# Recognition of a Ralstonia Tle cognate immunity protein by a minibinder

The target, a Tle cognate immunity protein 4 C-terminal domain-containing protein from Ralstonia, or possibly one domain of it: MKNHIAFVFYDDGEGDSALVVSFHAKNFSGRGVAYFDAENISLMLDSFSVYPILSEKPPKIEWGTIDLSNPKGGLKEEHLHFSVWPLDTKGHLVASIRAAVPYVNIAGRFQYHASVDISTTYAAMTQFVEDMKSMLRGELSEVVLEEVIG

The starting design, a 66-residue minibinder: KRKVSKKISKKARRLVRFMGYTQEVSEVYEDDDGYVVVVIPDDFNGTNLFLAFENDEYVEAEIERQ

The site combines an acidic loop around target E14 and D16, an aromatic stretch at Y35 and F36, and a segment running from W63 to P71. The binder's helix meets the acidic and aromatic parts, its tip and the following loop run along target T65 and I66, and two strands cover target L68.

All structures are models, and their effects on binding are estimates that no experiment has tested. Each step modifies the incumbent, the best design so far. Substitutions are always in the binder.

## The helix and the following loop

Step 1 combines K10H, F18R, M19S and Y21T. K10 forms a salt bridge with target E14, F18 lies against target Y35, F36 and D37, and M19 and Y21 hydrogen-bond to the target's I66 backbone. The set is predicted to diminish binding sharply. No reliable complex emerges, perhaps because a charge pair and several large packing surfaces disappear together.

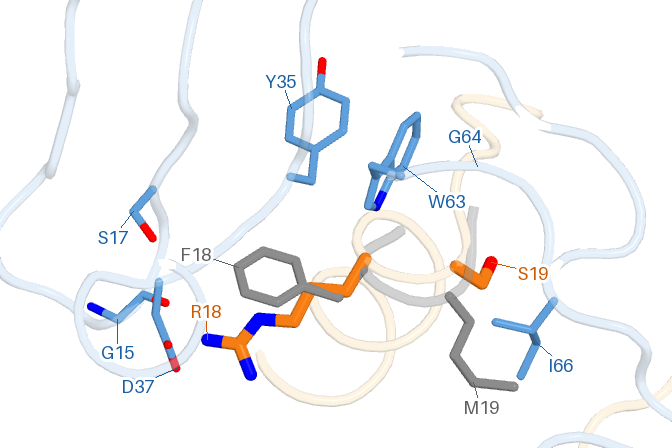
F18R and M19S, overlaid on the earlier pose near Y35, D37, W63 and I66, with old side chains gray, new ones orange and target residues blue. Here and below, any dashes link polar atoms that lie close in one sampled model; the description keeps to bonds found in a majority of the models.

Step 2 makes R14H, Y21D, T22E and D42S. R14 hydrogen-bonds to the target's G15 backbone, Y21 rests on target T65 and L68, T22 meets target Y35, and D42 grazes target N105. The predicted effect is strongly negative, and the binder's placement becomes uncertain. Carboxylates at 21 and 22 may be poor partners for these uncharged surfaces.

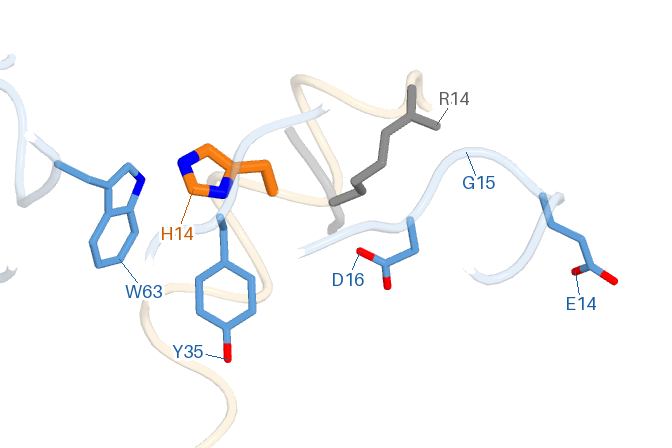
R14H, superposed on the earlier pose beside target E14, G15 and D16.

Step 3 pairs R17Y with L49V. R17 forms a salt bridge with target D16, while L49 contacts target L68. The pair is computed to be highly unfavorable, leaving no trustworthy arrangement. Tyrosine cannot supply the positive charge and valine has less reach, so either could be responsible.

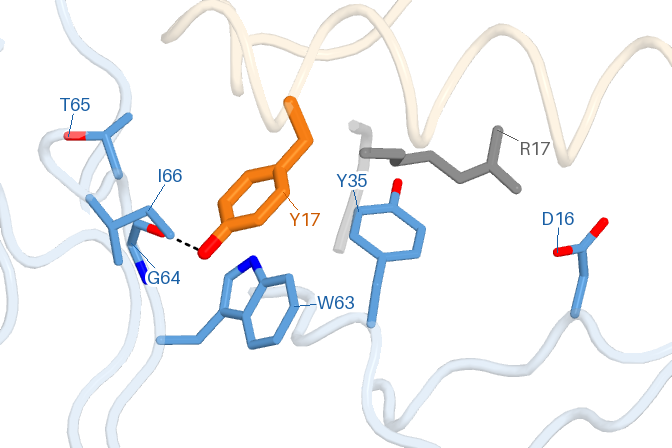
R17Y with target D16, Y35 and W63.

## The strands and the helix tip

Step 4 introduces K10I, G20M, L51V and Y58L. K10 pairs with target E14, and the G20 backbone hydrogen-bonds to target T65. L51 and Y58 flank target L68, with Y58 also bonding to its backbone. Predicted binding falls steeply, and the model finds no convincing fit. The lost charge or crowding at the former glycine could explain this.

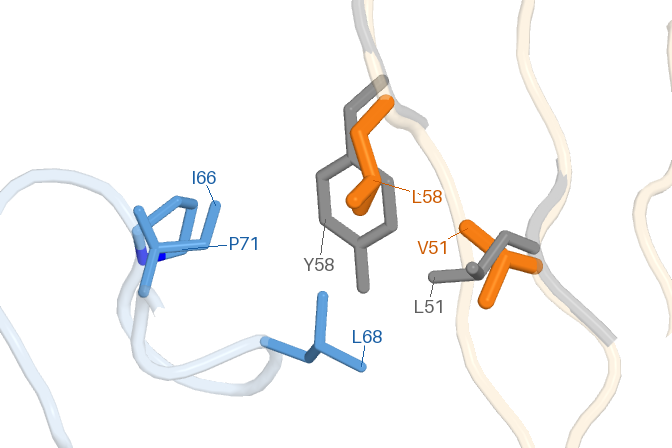
Y58L and L51V, placed on the earlier pose near target I66, L68 and P71.

In step 5, R14M and M19Q replace the arginine lying over target G15 and D16 and the methionine against target I66. The combination is predicted to be very damaging, with no dependable binding mode. Glutamine could keep the backbone hydrogen bond, but its amide may suit the nonpolar I66 side chain poorly.

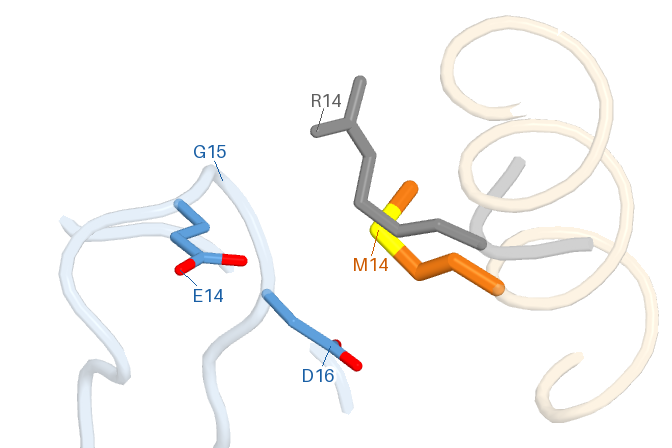
R14M, overlaid on the earlier pose by target E14, G15 and D16.

Step 6 brings R14K, R17M, M19F and Y58F. Both arginines contact target D16, M19 meets target I66, and Y58 covers target L68 and P71. The predicted effect is again strongly negative, and docking is unresolved. Removing the charge at 17 and putting a rigid ring at 19 are both plausible causes.

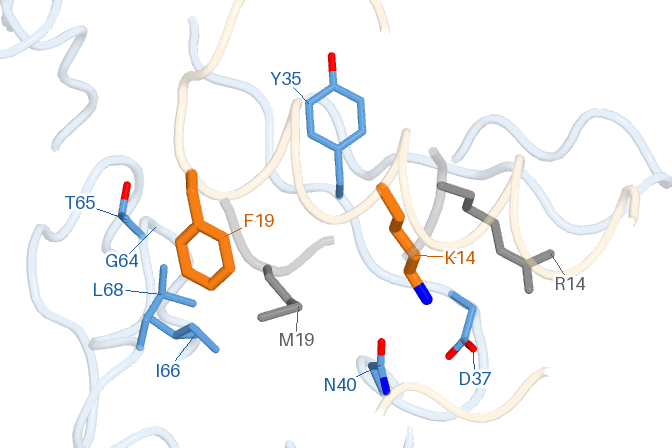
M19F and R14K, superposed on the earlier pose near target Y35, D37, I66 and L68.

## The aromatic contacts

Step 7 makes F18I and F44I. F18 lies on target Y35, F36 and D37, whereas F44 only brushes target N105. This is predicted to diminish binding greatly, and no credible complex forms in the model. Isoleucine branches close to the backbone and may fit the helix tip badly, though F44I could also disturb the binder.

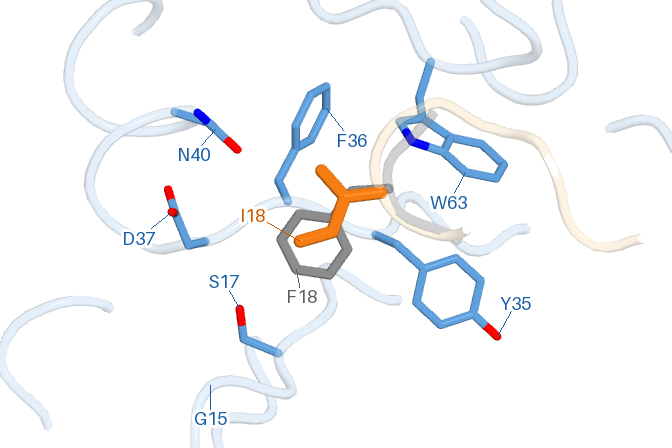
F18I among target Y35, F36, D37 and W63.

Step 8 combines Y21L, N45E, L51Y and Y58W. Y21, L51 and Y58 surround target L68, and N45 makes a glancing contact with target N105. The result is computed to be very unfavorable, without a settled orientation. Leucine lacks the hydroxyl that Y21 can offer the target's I66 backbone, and the larger rings may crowd L68.

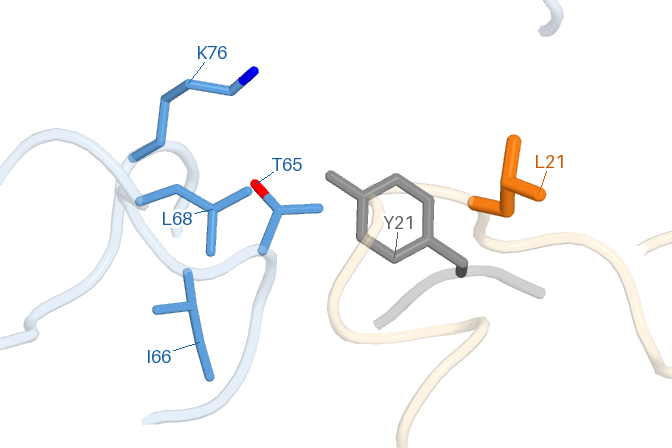
Y21L beside target T65, I66 and L68.

Step 9 tries K10F, R17M, Y21P and N45E. K10 and R17 pair with target E14 and D16, Y21 covers target T65 and L68, and N45 sits at the edge of target N105. A large loss of binding is predicted, and the complex is poorly defined. Neither salt bridge can survive, and proline may distort the loop.

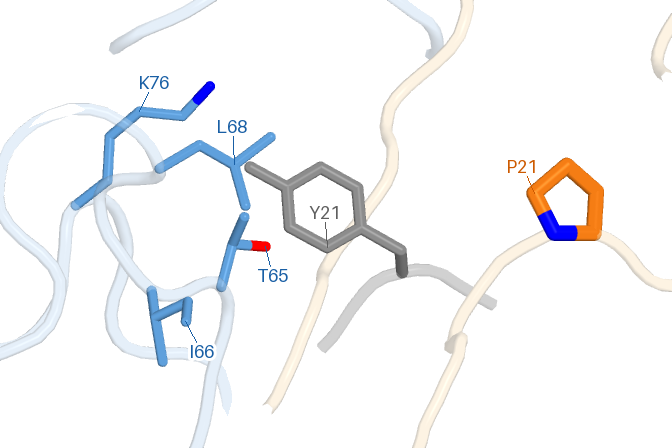
Y21P, laid over the earlier pose near target T65, I66 and L68.

Step 10 makes V4I, F18K, T22V and Y58F. V4 has no lasting target contact, F18 and T22 share target Y35, and Y58 touches target L68 and P71. The set is predicted to diminish binding clearly, though less severely.

K18 only skims the target, while V22 meets target Y35 and W63, and R14 gains a salt bridge to target D16. F58 keeps target L68 but loses the hydrogen bond and the P71 contact, and binder L49 and L51 disengage from L68. Looser packing probably outweighs the gains.

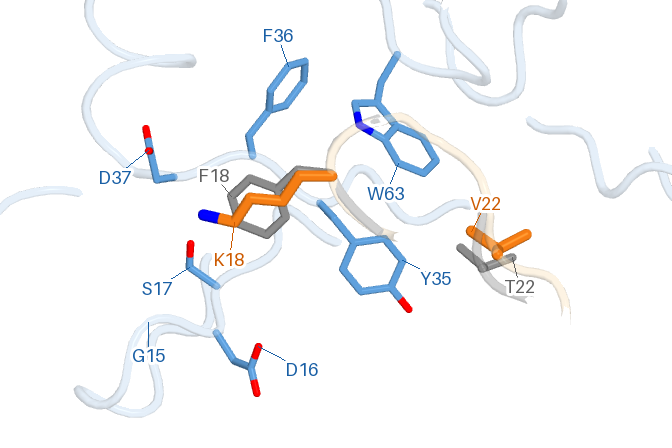
F18K and T22V near target Y35, F36, D37 and W63.

## The helix face and its flanking contacts

The starting design is still the incumbent when step 11 makes R14F and Y21G. R14 lies along target G15 and D16, and Y21 spans target T65, I66 and L68. The pair is predicted to be severely damaging, and its position on the target cannot be established. Glycine removes the whole tyrosine side chain and may loosen the loop, obscuring the contribution of R14F.

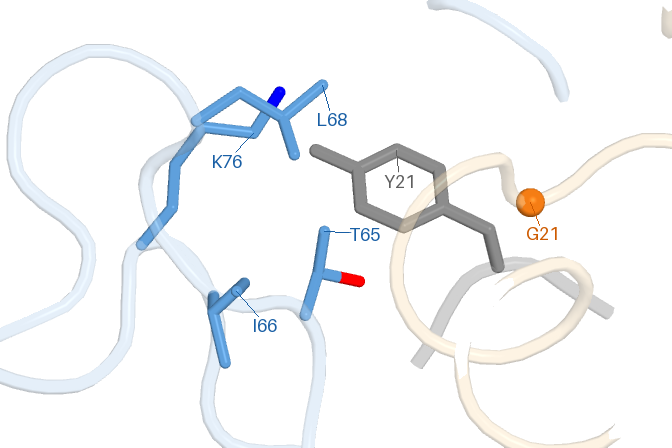
Y21G, overlaid on the earlier pose beside target T65, I66 and L68.

Step 12 combines R14F, R17K, L51I and Y58L. R14 contacts target G15 and D16, R17 pairs with that same D16, and L51 and Y58 rest against target L68. The set is predicted to boost binding, and all its substitutions pass into the new incumbent.

F14 lies on target S17, Y35, F36 and D37, and K17 retains the D16 salt bridge. I51 and L58 keep the nonpolar contacts of their predecessors, although the hydrogen bond from position 58 is gone. Binder F18 leaves target Y35 and D37 and gains N40, M19 reaches target L68, and T22 reaches target W63.

The new ring may cover the aromatic stretch better, but no substitution can be credited alone. The result does suggest that losing Y21 was the problem in step 11.

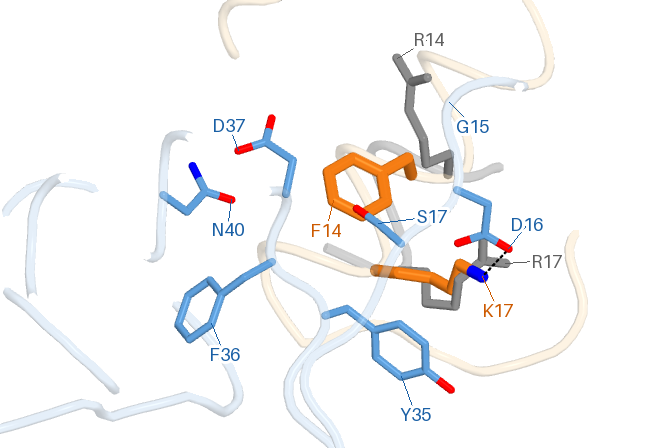
R14F and R17K with target D16, S17, Y35, F36 and D37.

Step 13 makes F18L and L58T. F18 now contacts target F36 and N40, and L58 covers target L68 and P71. The predicted effect is heavily negative, with no reliable docking. Threonine may be too short and polar for its patch, while leucine at 18 offers neither a ring nor a polar group.

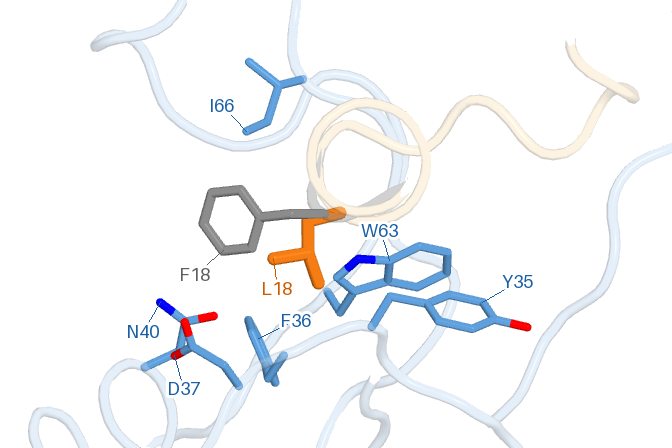
F18L, placed on the earlier pose near target F36, N40 and W63.

Step 14 pairs K10D with A61V. In the incumbent, K10 forms salt bridges with target D12 and E14, and A61 touches target L68. The pair is computed to be strongly unfavorable, and the modeled complex is not trustworthy. Aspartate probably turns attraction into repulsion, and valine may add crowding.

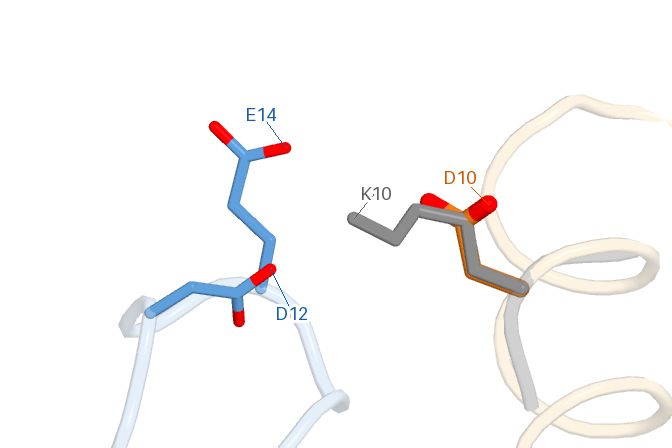
K10D, superposed on the earlier pose by target D12 and E14.

Step 15 introduces G20K, T22I, L49Y and L58N. G20 skims target W63, G64 and T65, T22 rests on target Y35 and W63, and both leucines contact target L68. Binding is predicted to drop sharply, with no clear pose remaining. Lysine may not fit the turn, and the strand substitutions bring bulk and polarity to a nonpolar contact.

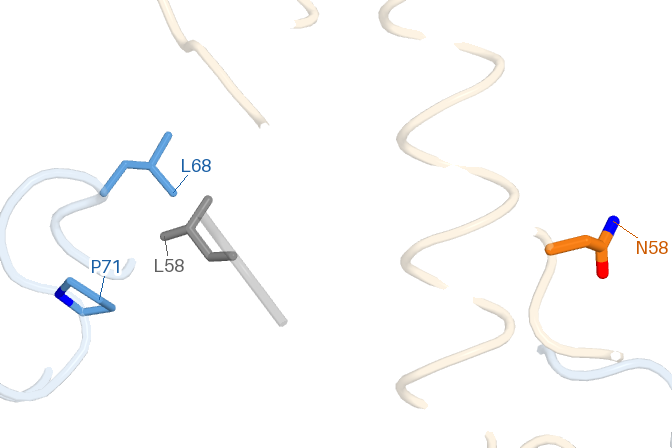
L58N, overlaid on the earlier pose near target L68 and P71.

Step 16 makes S9D and F18N. S9 has no persistent target contact, while F18 lies against target F36 and N40 and hydrogen-bonds through its backbone to target W63. The pair is predicted to be advantageous and is carried forward.

N18 keeps the W63 bond and adds hydrogen bonds to the target's Y35 backbone and to N40. With F14 covering the aromatic stretch, a compact amide may serve better here than another ring. D9 stays off the interface, so contacts reveal no role for it, but an indirect contribution is possible.

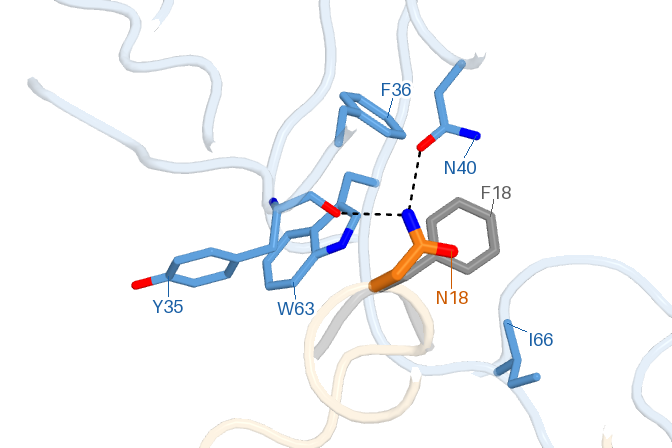
F18N with target Y35, F36, N40 and W63.

## The assembled interface

The best design overall carries S9D, R14F, R17K, F18N, L51I and Y58L. Its interface is modeled with confidence, and its predicted binding is far better than that of the starting design.

Its sequence: KRKVSKKIDKKARFLVKNMGYTQEVSEVYEDDDGYVVVVIPDDFNGTNLFIAFENDELVEAEIERQ

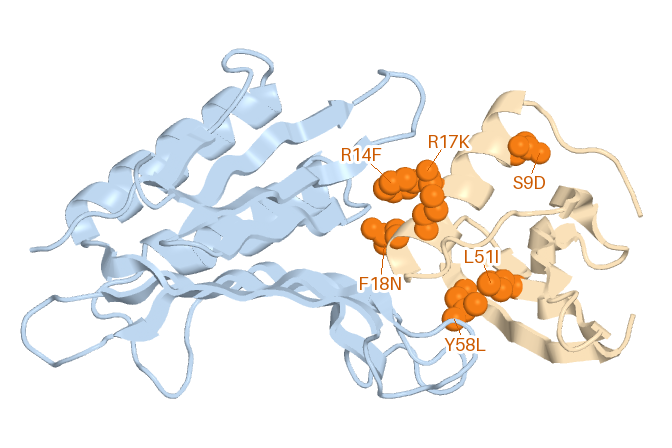
The whole final complex, with the target pale blue, the binder pale orange and side chains that differ from the start as orange spheres.

Because substitutions came in groups, preferences at single positions remain inferences. The predictions favor positive charges at binder positions 10 and 17, facing target D12, E14 and D16. They favor an aromatic ring at 14 against target Y35 and F36, accompanied by a small amide at 18 that bonds to the Y35 backbone and N40.

Along target T65 to L68, they favor keeping binder M19, G20 and Y21, which combine close packing with hydrogen bonds. Binder T22 contacts target Y35 and W63, and F44 rests on target N105. Target L68 appears best served by aliphatic side chains at binder 49, 51 and 58, with a small alanine at 61.

The predictions argue against neutralizing or reversing the charges at 10 and 17, adding a side chain at 20, replacing the tyrosine at 21, and putting short polar residues or extra bulk around target L68.